# Fitting a minibinder to an anti-sigma factor antagonist

The target was an anti-sigma factor antagonist from Phytohabitans, possibly a single domain of the full protein.

Target sequence: MTRLTTTVRIGQRYVRLSLAGEIDLSSVDVLLRGQGEALAGAATRRLHGVVVDLDRVTFLDSTGIGVLVGGFREASAAGLTYRLENPHGAVARVLDVSGVLPTLAPPRRAA

The site spanned two helical stretches of the target, one beginning around Ser62 and the other carrying Arg93, Val94, Val97 and Ser98. Beside them lay loops bearing Asp24, Leu25, Phe59 and Asp61. The binder, an 81-residue minibinder, faced the loops mainly with helix 3 and the helical surface with helix 4.

Starting binder sequence: SVKEKIKELEKELIEFIERLAEKSPKAKEKLEYAKKKGMTPEQTIHLFSKLFVKEEIDDDEILKEFLILGIELYIERLKLQ

All structures and binding outcomes here were computational predictions, and none was measured. Each step altered the working design, meaning the best one up to that point, and was compared with it.

## Along helix 4

The first step put glutamine in place of the binder's Leu63 and tyrosine in place of Lys64. Both original residues had rested against the target's Val97. Taken together, the substitutions appeared to disfavor predicted binding strongly, and they were dropped. The model could not place the binder with confidence, leaving no new contacts to interpret. A polar amide may have covered valine poorly, or the ring may have been awkward, but the effects could not be separated.

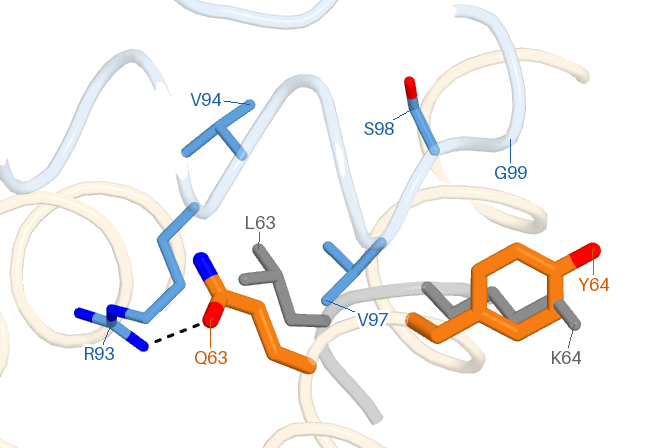
Glutamine in place of Leu63 and tyrosine in place of Lys64 near the target's Arg93, Val94, Val97 and Ser98, with old side chains gray, new ones orange and target residues blue. Only one of the repeated predictions is pictured each time, with dashes for its possible hydrogen bonds; a bond that most other predictions lack is treated as absent in the text.

Next came arginine in place of the binder's Leu78, which had only grazed the target's Gly66 and Gly70. The computed outcome was positive for binding, and Arg78 entered the working design. The arginine brushed the target's Leu32, while the binder's Tyr74 lost contact with the target's Val28. These contacts did not explain the gain, though a charged side chain may have suited an exposed edge better than leucine.

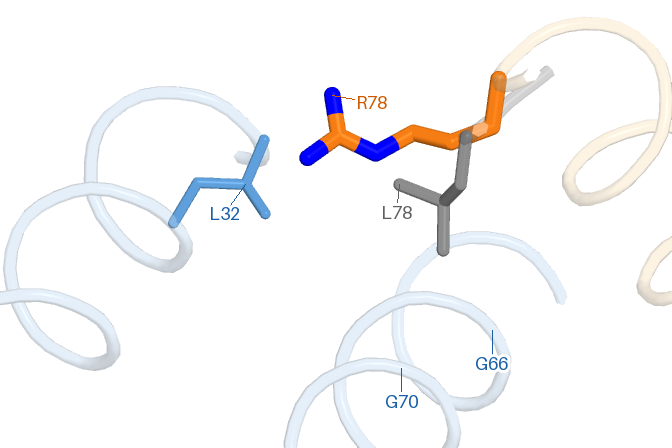
Arginine in place of Leu78, with the target's Leu32, Gly66 and Gly70.

The third step combined glutamate in place of the binder's Asp60 with phenylalanine in place of Ile75. Asp60 had formed a salt bridge with the target's Arg93 and touched Val97, whereas Ile75 had no consistent partner. All told, the variant was predicted to bind more strongly, and both substitutions were kept. Glu60 still touched Val97 but lost the bridge, and helix 3 gave up contacts with the target's Asp61 and Glu22. Phe75 lay across the target's Gly66, Val69, Gly70 and Arg73. Glycines leave a shallow, open patch on a helix that a flat ring can cover, a plausible source of the gain, although this step alone could not assign credit.

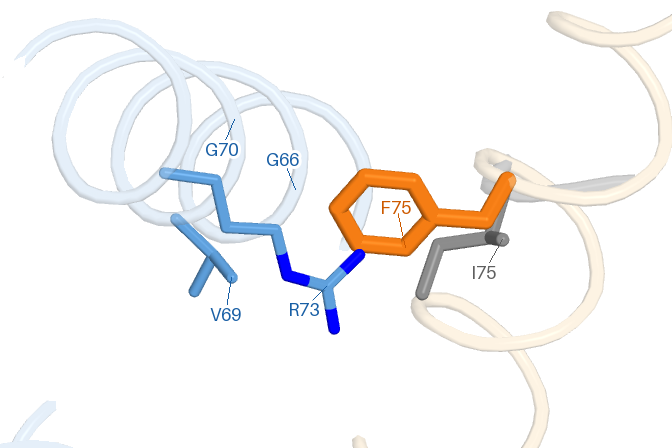
Phenylalanine in place of Ile75, with the target's Gly66, Val69, Gly70 and Arg73.

## Helix 3 beside the acidic loops

Glutamate was then tried in place of the binder's His46, which had made only glancing contact with the target's Asp24, Leu25 and Asp61. Versus the working design, the variant was predicted to bind about equally well, and histidine stayed. Glu46 leaned on Leu25. An added negative charge near aspartates might have been costly, so its tolerance suggested a loosely held position open to solvent.

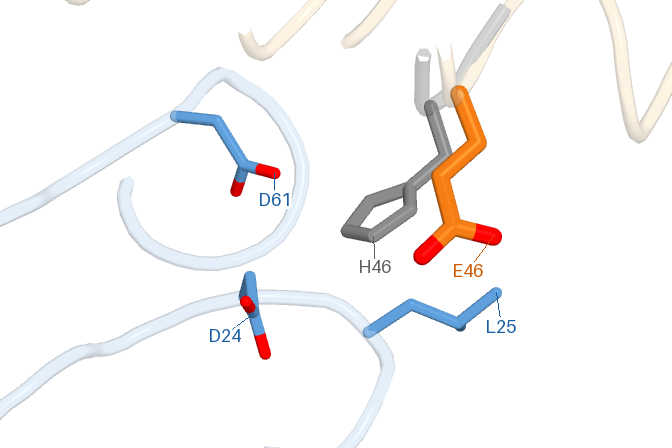
Glutamate in place of His46, with the target's Asp24, Leu25 and Asp61.

## The face of helix 4 and its preceding loop

The fifth step placed lysine in place of the binder's Glu60 and phenylalanine in place of Leu67. Glu60 had touched the target's Val97, and Leu67 had nestled among Ser62, Val94, Val97 and Ser98. In this variant, predicted recognition of the target was much poorer, and neither substitution was retained. Lys60 formed a salt bridge with the target's Asp96. Phe67 reached Asp61 and Ile65 and kept its other neighbors except Val97. The ring may have been too large for its recess, or the charge reversal unfavorable near Arg93. Either way, new contacts did not guarantee a better design.

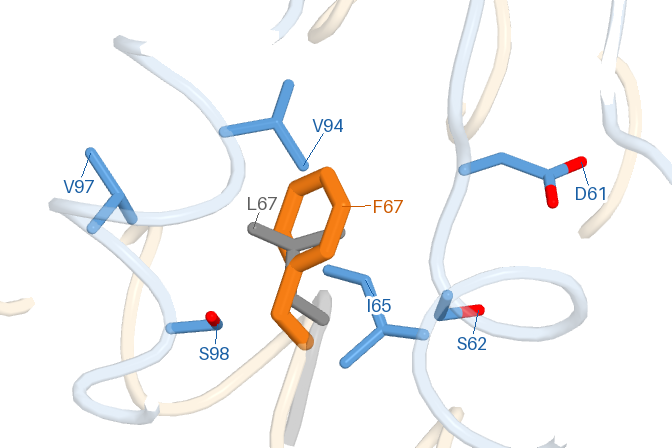
Phenylalanine in place of Leu67, with the target's Asp61, Ser62, Ile65, Val94, Val97 and Ser98.

Threonine in place of the binder's Ile71 was paired with lysine in place of Phe75. Ile71 had sat against the target's Ser62 and Ile65, and Phe75 had covered the glycine patch. The pair amounted to a large predicted setback and was discarded. No reliable bound arrangement emerged. Both substitutions made neighboring turns of the helix more polar, which probably weakened a continuous hydrophobic strip, though their shares of the loss were unknown.

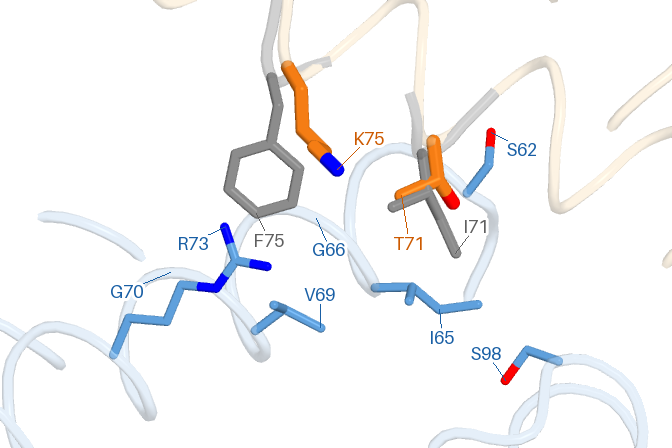
Threonine in place of Ile71 and lysine in place of Phe75, with the target's Ser62, Ile65, Gly66, Val69, Gly70 and Arg73.

The seventh step tried methionine in place of the binder's Lys64, a neighbor of the target's Val97. Taken on its own, the substitution appeared to disfavor binding in the prediction, so lysine remained. Met64 still touched Val97, and the binder's Lys50 gained a salt bridge with the target's Glu22. The contacts offered no clear explanation. Lysine supplies both a greasy stem and a charged tip, and the tip may have mattered here.

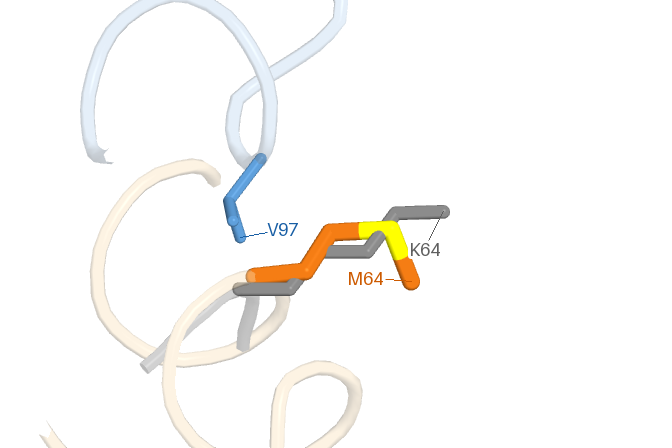
Methionine in place of Lys64, with the target's Val97.

Then came glutamate in place of the binder's Asp59, a loop residue without a steady target contact, and tryptophan in place of Phe75 on the glycine patch. The computed outcome was strongly negative for binding, and the working design stood. Glu59 likewise found no partner. Trp75 retained the target's Val69, Gly70 and Arg73 but lost Gly66. The larger ring may have sat less snugly, although an effect of the loop substitution could not be excluded.

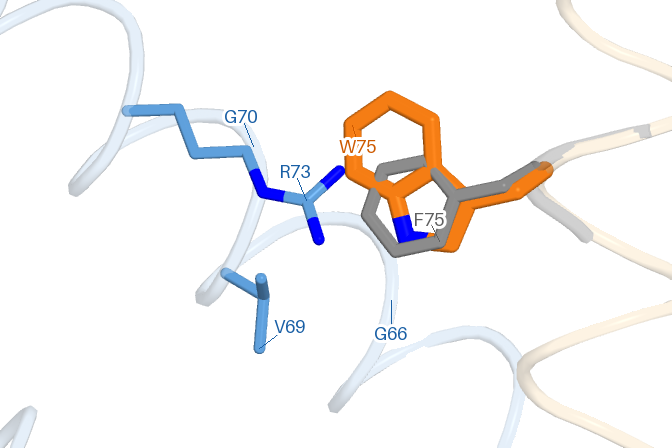
Tryptophan in place of Phe75, with the target's Gly66, Val69, Gly70 and Arg73.

## Helix 3 around the target's Phe59

The ninth step introduced asparagine in place of the binder's His46, still at the fringe of the loops, and threonine in place of Val53, which had contacted the target's Phe59 and Val94. Overall, the variant was predicted to bind much as before and was not adopted. Asn46 skimmed Leu25 and Asp61, Thr53 kept valine's partners, and the binder's Lys50 paired with the target's Glu22. Threonine has nearly the shape of valine, which probably let it serve in the same way.

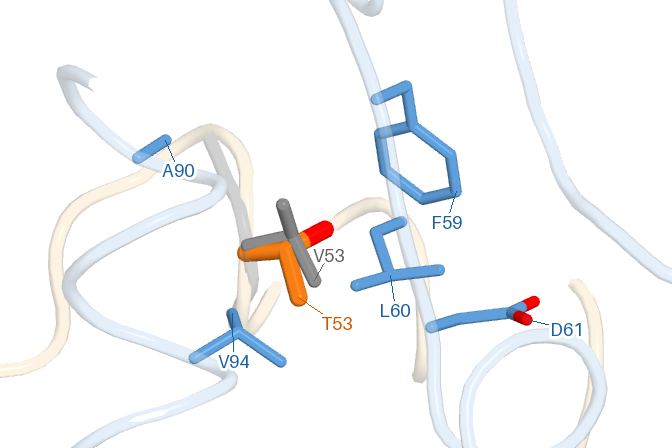
Threonine in place of Val53, with the target's Phe59, Leu60, Asp61, Ala90 and Val94.

Tryptophan in place of the binder's Ser49 came next, together with leucine in place of Val53. Ser49 had lain lightly against the target's Phe59 and Asp61, and Val53 against Phe59 and Val94. Versus the working design, the pair was predicted to bind far worse and was rejected. The binder's position became uncertain. Crowding from so large a ring at a small residue's position was plausible, but leucine was not tested separately.

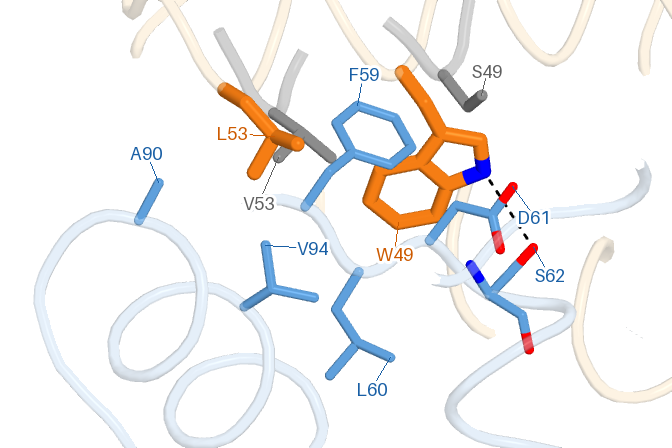
Tryptophan in place of Ser49 and leucine in place of Val53, with the target's Phe59, Asp61, Ser62 and Val94.

The eleventh step put phenylalanine in place of the binder's Val53, again at the contact with the target's Phe59 and Val94. Predicted recognition of the target was better, and Phe53 joined the working design. The ring kept those partners and extended to Thr58, Ala90 and Val91. It apparently filled a largely hydrophobic hollow between loop and helix that valine and threonine had been too short to occupy. Bulk at position 53 was therefore not harmful in itself, which cast more suspicion on the earlier Trp49.

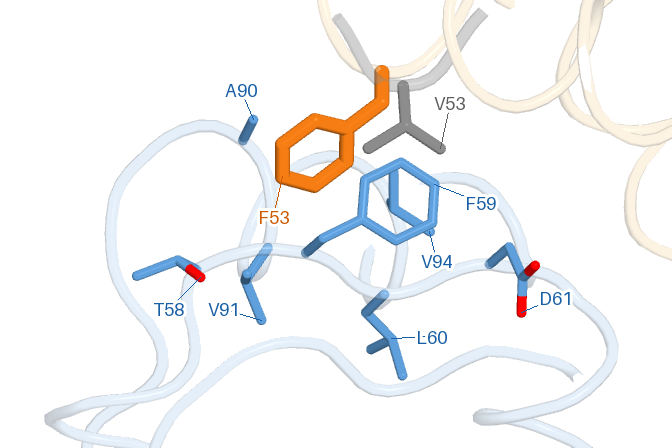
Phenylalanine in place of Val53, with the target's Thr58, Phe59, Ala90, Val91 and Val94.

## The middle of helix 4

Leucine was tried in place of the binder's Gly70, which had only just reached the target's Ser62. The result was a severe predicted setback, and glycine was kept. The model found no dependable way to seat the binder. The absence of a side chain had probably allowed the helices to approach closely, so sparse contact did not imply spare room.

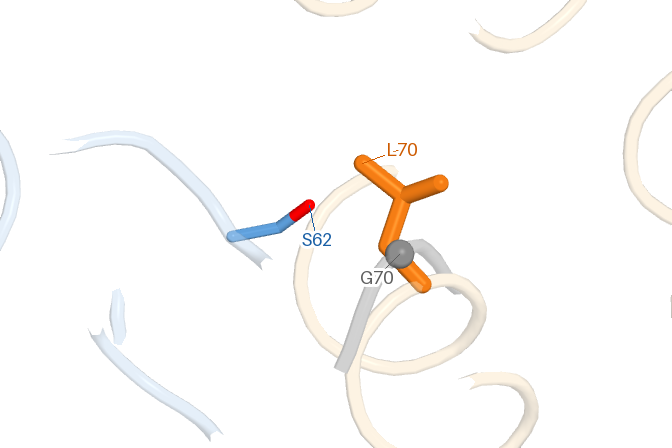
Leucine in place of the binder's Gly70, with the target's Ser62.

The thirteenth step joined tryptophan in place of the binder's Leu67 with asparagine in place of Tyr74. Leu67 had now been touching the target's Ser62, Val94 and Ser98, while Tyr74 covered Gly66 and Val67. Together, the substitutions appeared to disfavor modelled binding heavily and were set aside. Again the bound arrangement was uncertain. Overfilling one recess and uncovering a nonpolar surface could each have contributed.

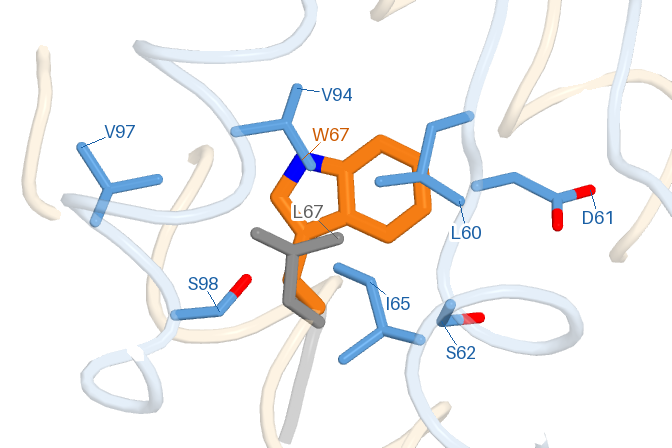
Tryptophan in place of Leu67, with the target's Asp61, Ser62, Ile65, Val94, Val97 and Ser98.

Phenylalanine then went in place of the binder's Ile71, which had rested on the target's Ser62 and Ile65. The computed outcome was sharply negative for binding, so isoleucine stayed. Phe71 kept Ile65 but left Ser62 for Gly66 and Val69, both also partners of the binder's Phe75. The rings may have competed for space, suggesting that shape mattered here as well as hydrophobicity.

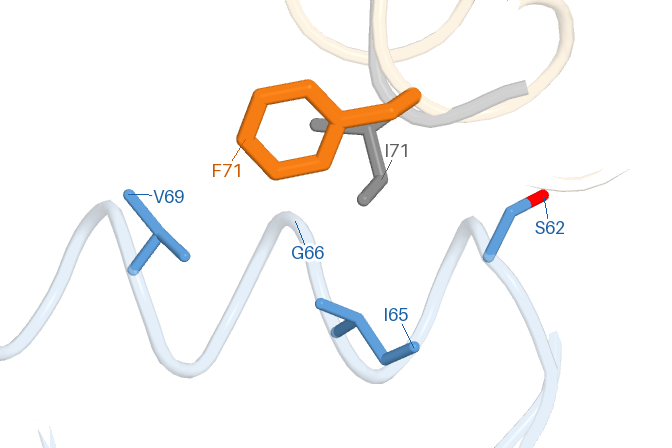
Phenylalanine in place of Ile71, with the target's Ser62, Ile65, Gly66 and Val69.

## Helix 4 around the target's Val97

The fifteenth step restored aspartate in place of the binder's Glu60, which had been touching the target's Val97. On balance, the variant was predicted to bind about as strongly, and Glu60 remained. Asp60 kept that contact and recovered the salt bridge with Arg93. The bridge seemed to add little, perhaps because water competes for exposed charges. This also pointed to Phe75 as the likely source of the third step's gain.

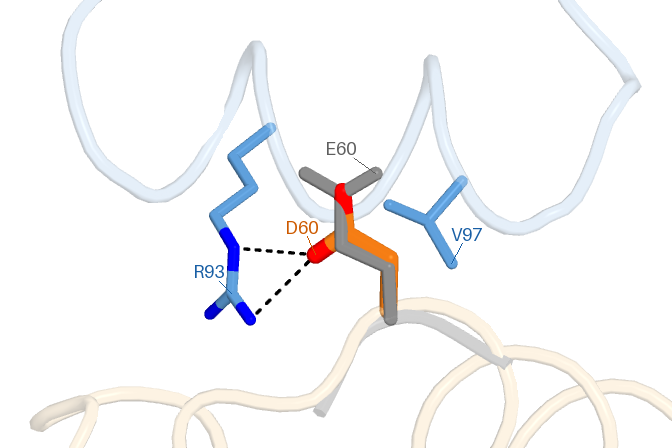
Aspartate in place of Glu60, with the target's Arg93 and Val97.

Arginine was next tried in place of the binder's Lys64, beside the same Val97. Versus the working design, predicted binding was about level, and lysine was retained. Arg64 donated a hydrogen bond to the backbone of Val97. Since arginine was tolerated and methionine was not, the position seemed to prefer a long, positively charged side chain.

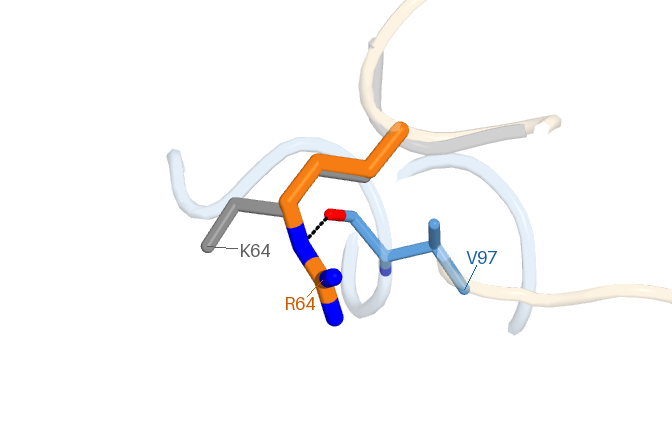
Arginine in place of Lys64, with the target's Val97.

The seventeenth step put serine in place of the binder's Leu63, another residue resting on the target's Val97. Predicted recognition was far poorer, and the substitution was dropped. Ser63 scarcely reached the valine. Leucine had probably shielded it from water and may also have supported the binder's own fold, a reading consistent with the earlier loss in the Gln63 pair.

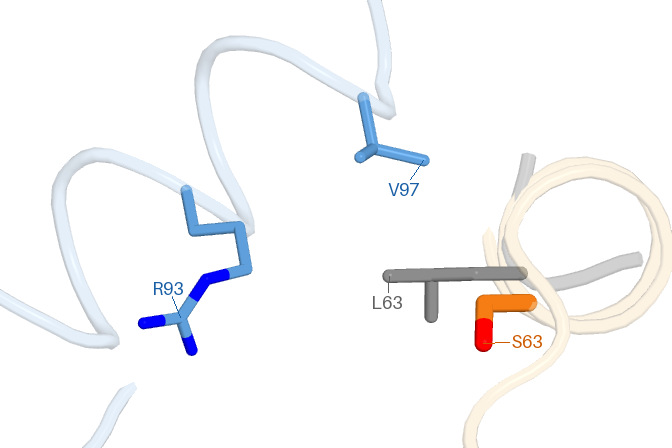
Serine in place of Leu63, with the target's Arg93 and Val97.

## Helix 3 against the target's loops

Methionine was tried in place of the binder's Lys50, which had lain against the target's Phe59. This was a predicted setback, and lysine stayed. Met50 preserved the contact, so packing did not account for the loss. Lys50 had paired with the target's Glu22 or Asp24 in several models, and its charge may have complemented that acidic region even without a fixed partner.

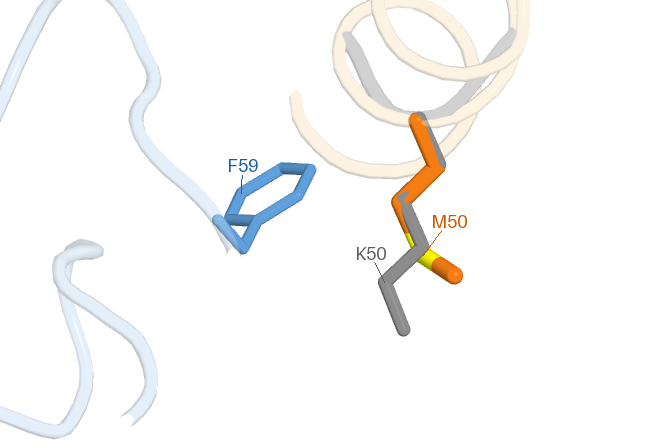
Methionine in place of Lys50, with the target's Phe59.

The nineteenth step put alanine in place of the binder's Phe53, which had contacted the target's Thr58, Phe59, Ala90, Val91 and Val94. By itself, the substitution appeared to disfavor predicted binding and was not kept. Ala53 reached only Phe59, and a salt bridge gained between the binder's Lys50 and the target's Asp24 did not compensate. Emptying the hollow was the likely cost.

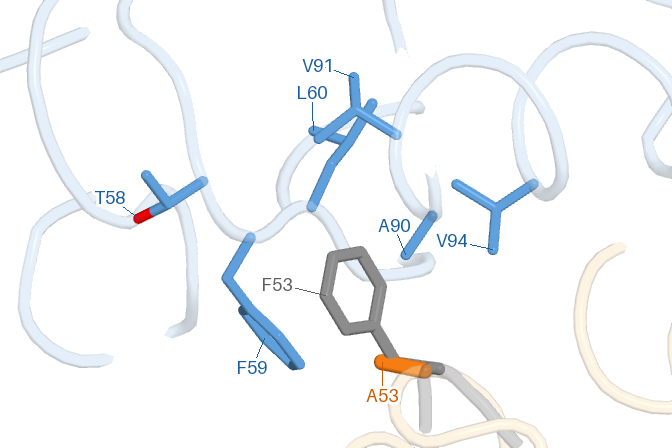
Alanine in place of Phe53, with the target's Thr58, Phe59, Ala90, Val91 and Val94.

## The whole interface

The best design carried Phe53, Glu60, Phe75 and Arg78. It was predicted to bind far better than the starting design, with a confidently modelled interface. In that model the target's Arg93 also formed a salt bridge with the binder's Glu55 and a hydrogen bond with the backbone of Phe52.

Final binder sequence: SVKEKIKELEKELIEFIERLAEKSPKAKEKLEYAKKKGMTPEQTIHLFSKLFFKEEIDDEEILKEFLILGIELYFERRKLQ

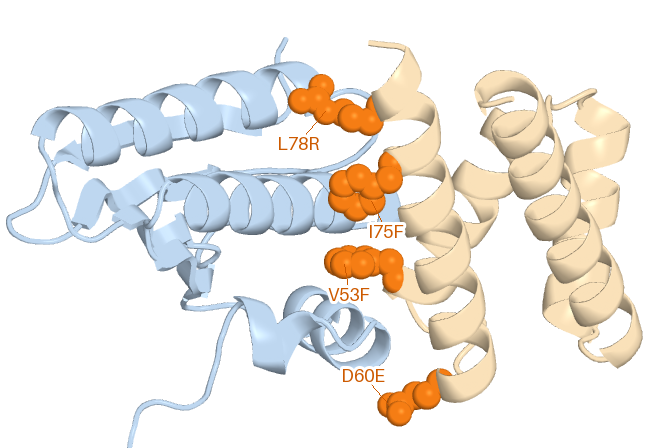
The final complex, with the target pale blue, the binder pale orange and side chains that differ from the start shown as orange spheres.

The predictions favored phenylalanine at binder position 53, filling the hollow between the target's Phe59 and Val94, and at position 75, covering the target's Gly66 and Gly70. Between these rings they favored a closely fitted hydrophobic strip of Leu63, Leu67 and Ile71, with the binder's Gly70 left small. Tyr74 extended the strip, although the evidence at positions 67 and 74 came only from paired substitutions.

Around that core, the predictions favored positive charge at binder positions 50 and 64 and arginine over leucine at 78. Position 46 tolerated other polar residues, and position 60 accepted either acid. They argued against adding bulk at 70 or 71, and probably at 49 and 67, against tryptophan at 75 with similar caution, and against making the strip polar. Extra salt bridges did not make up for a poorer fit.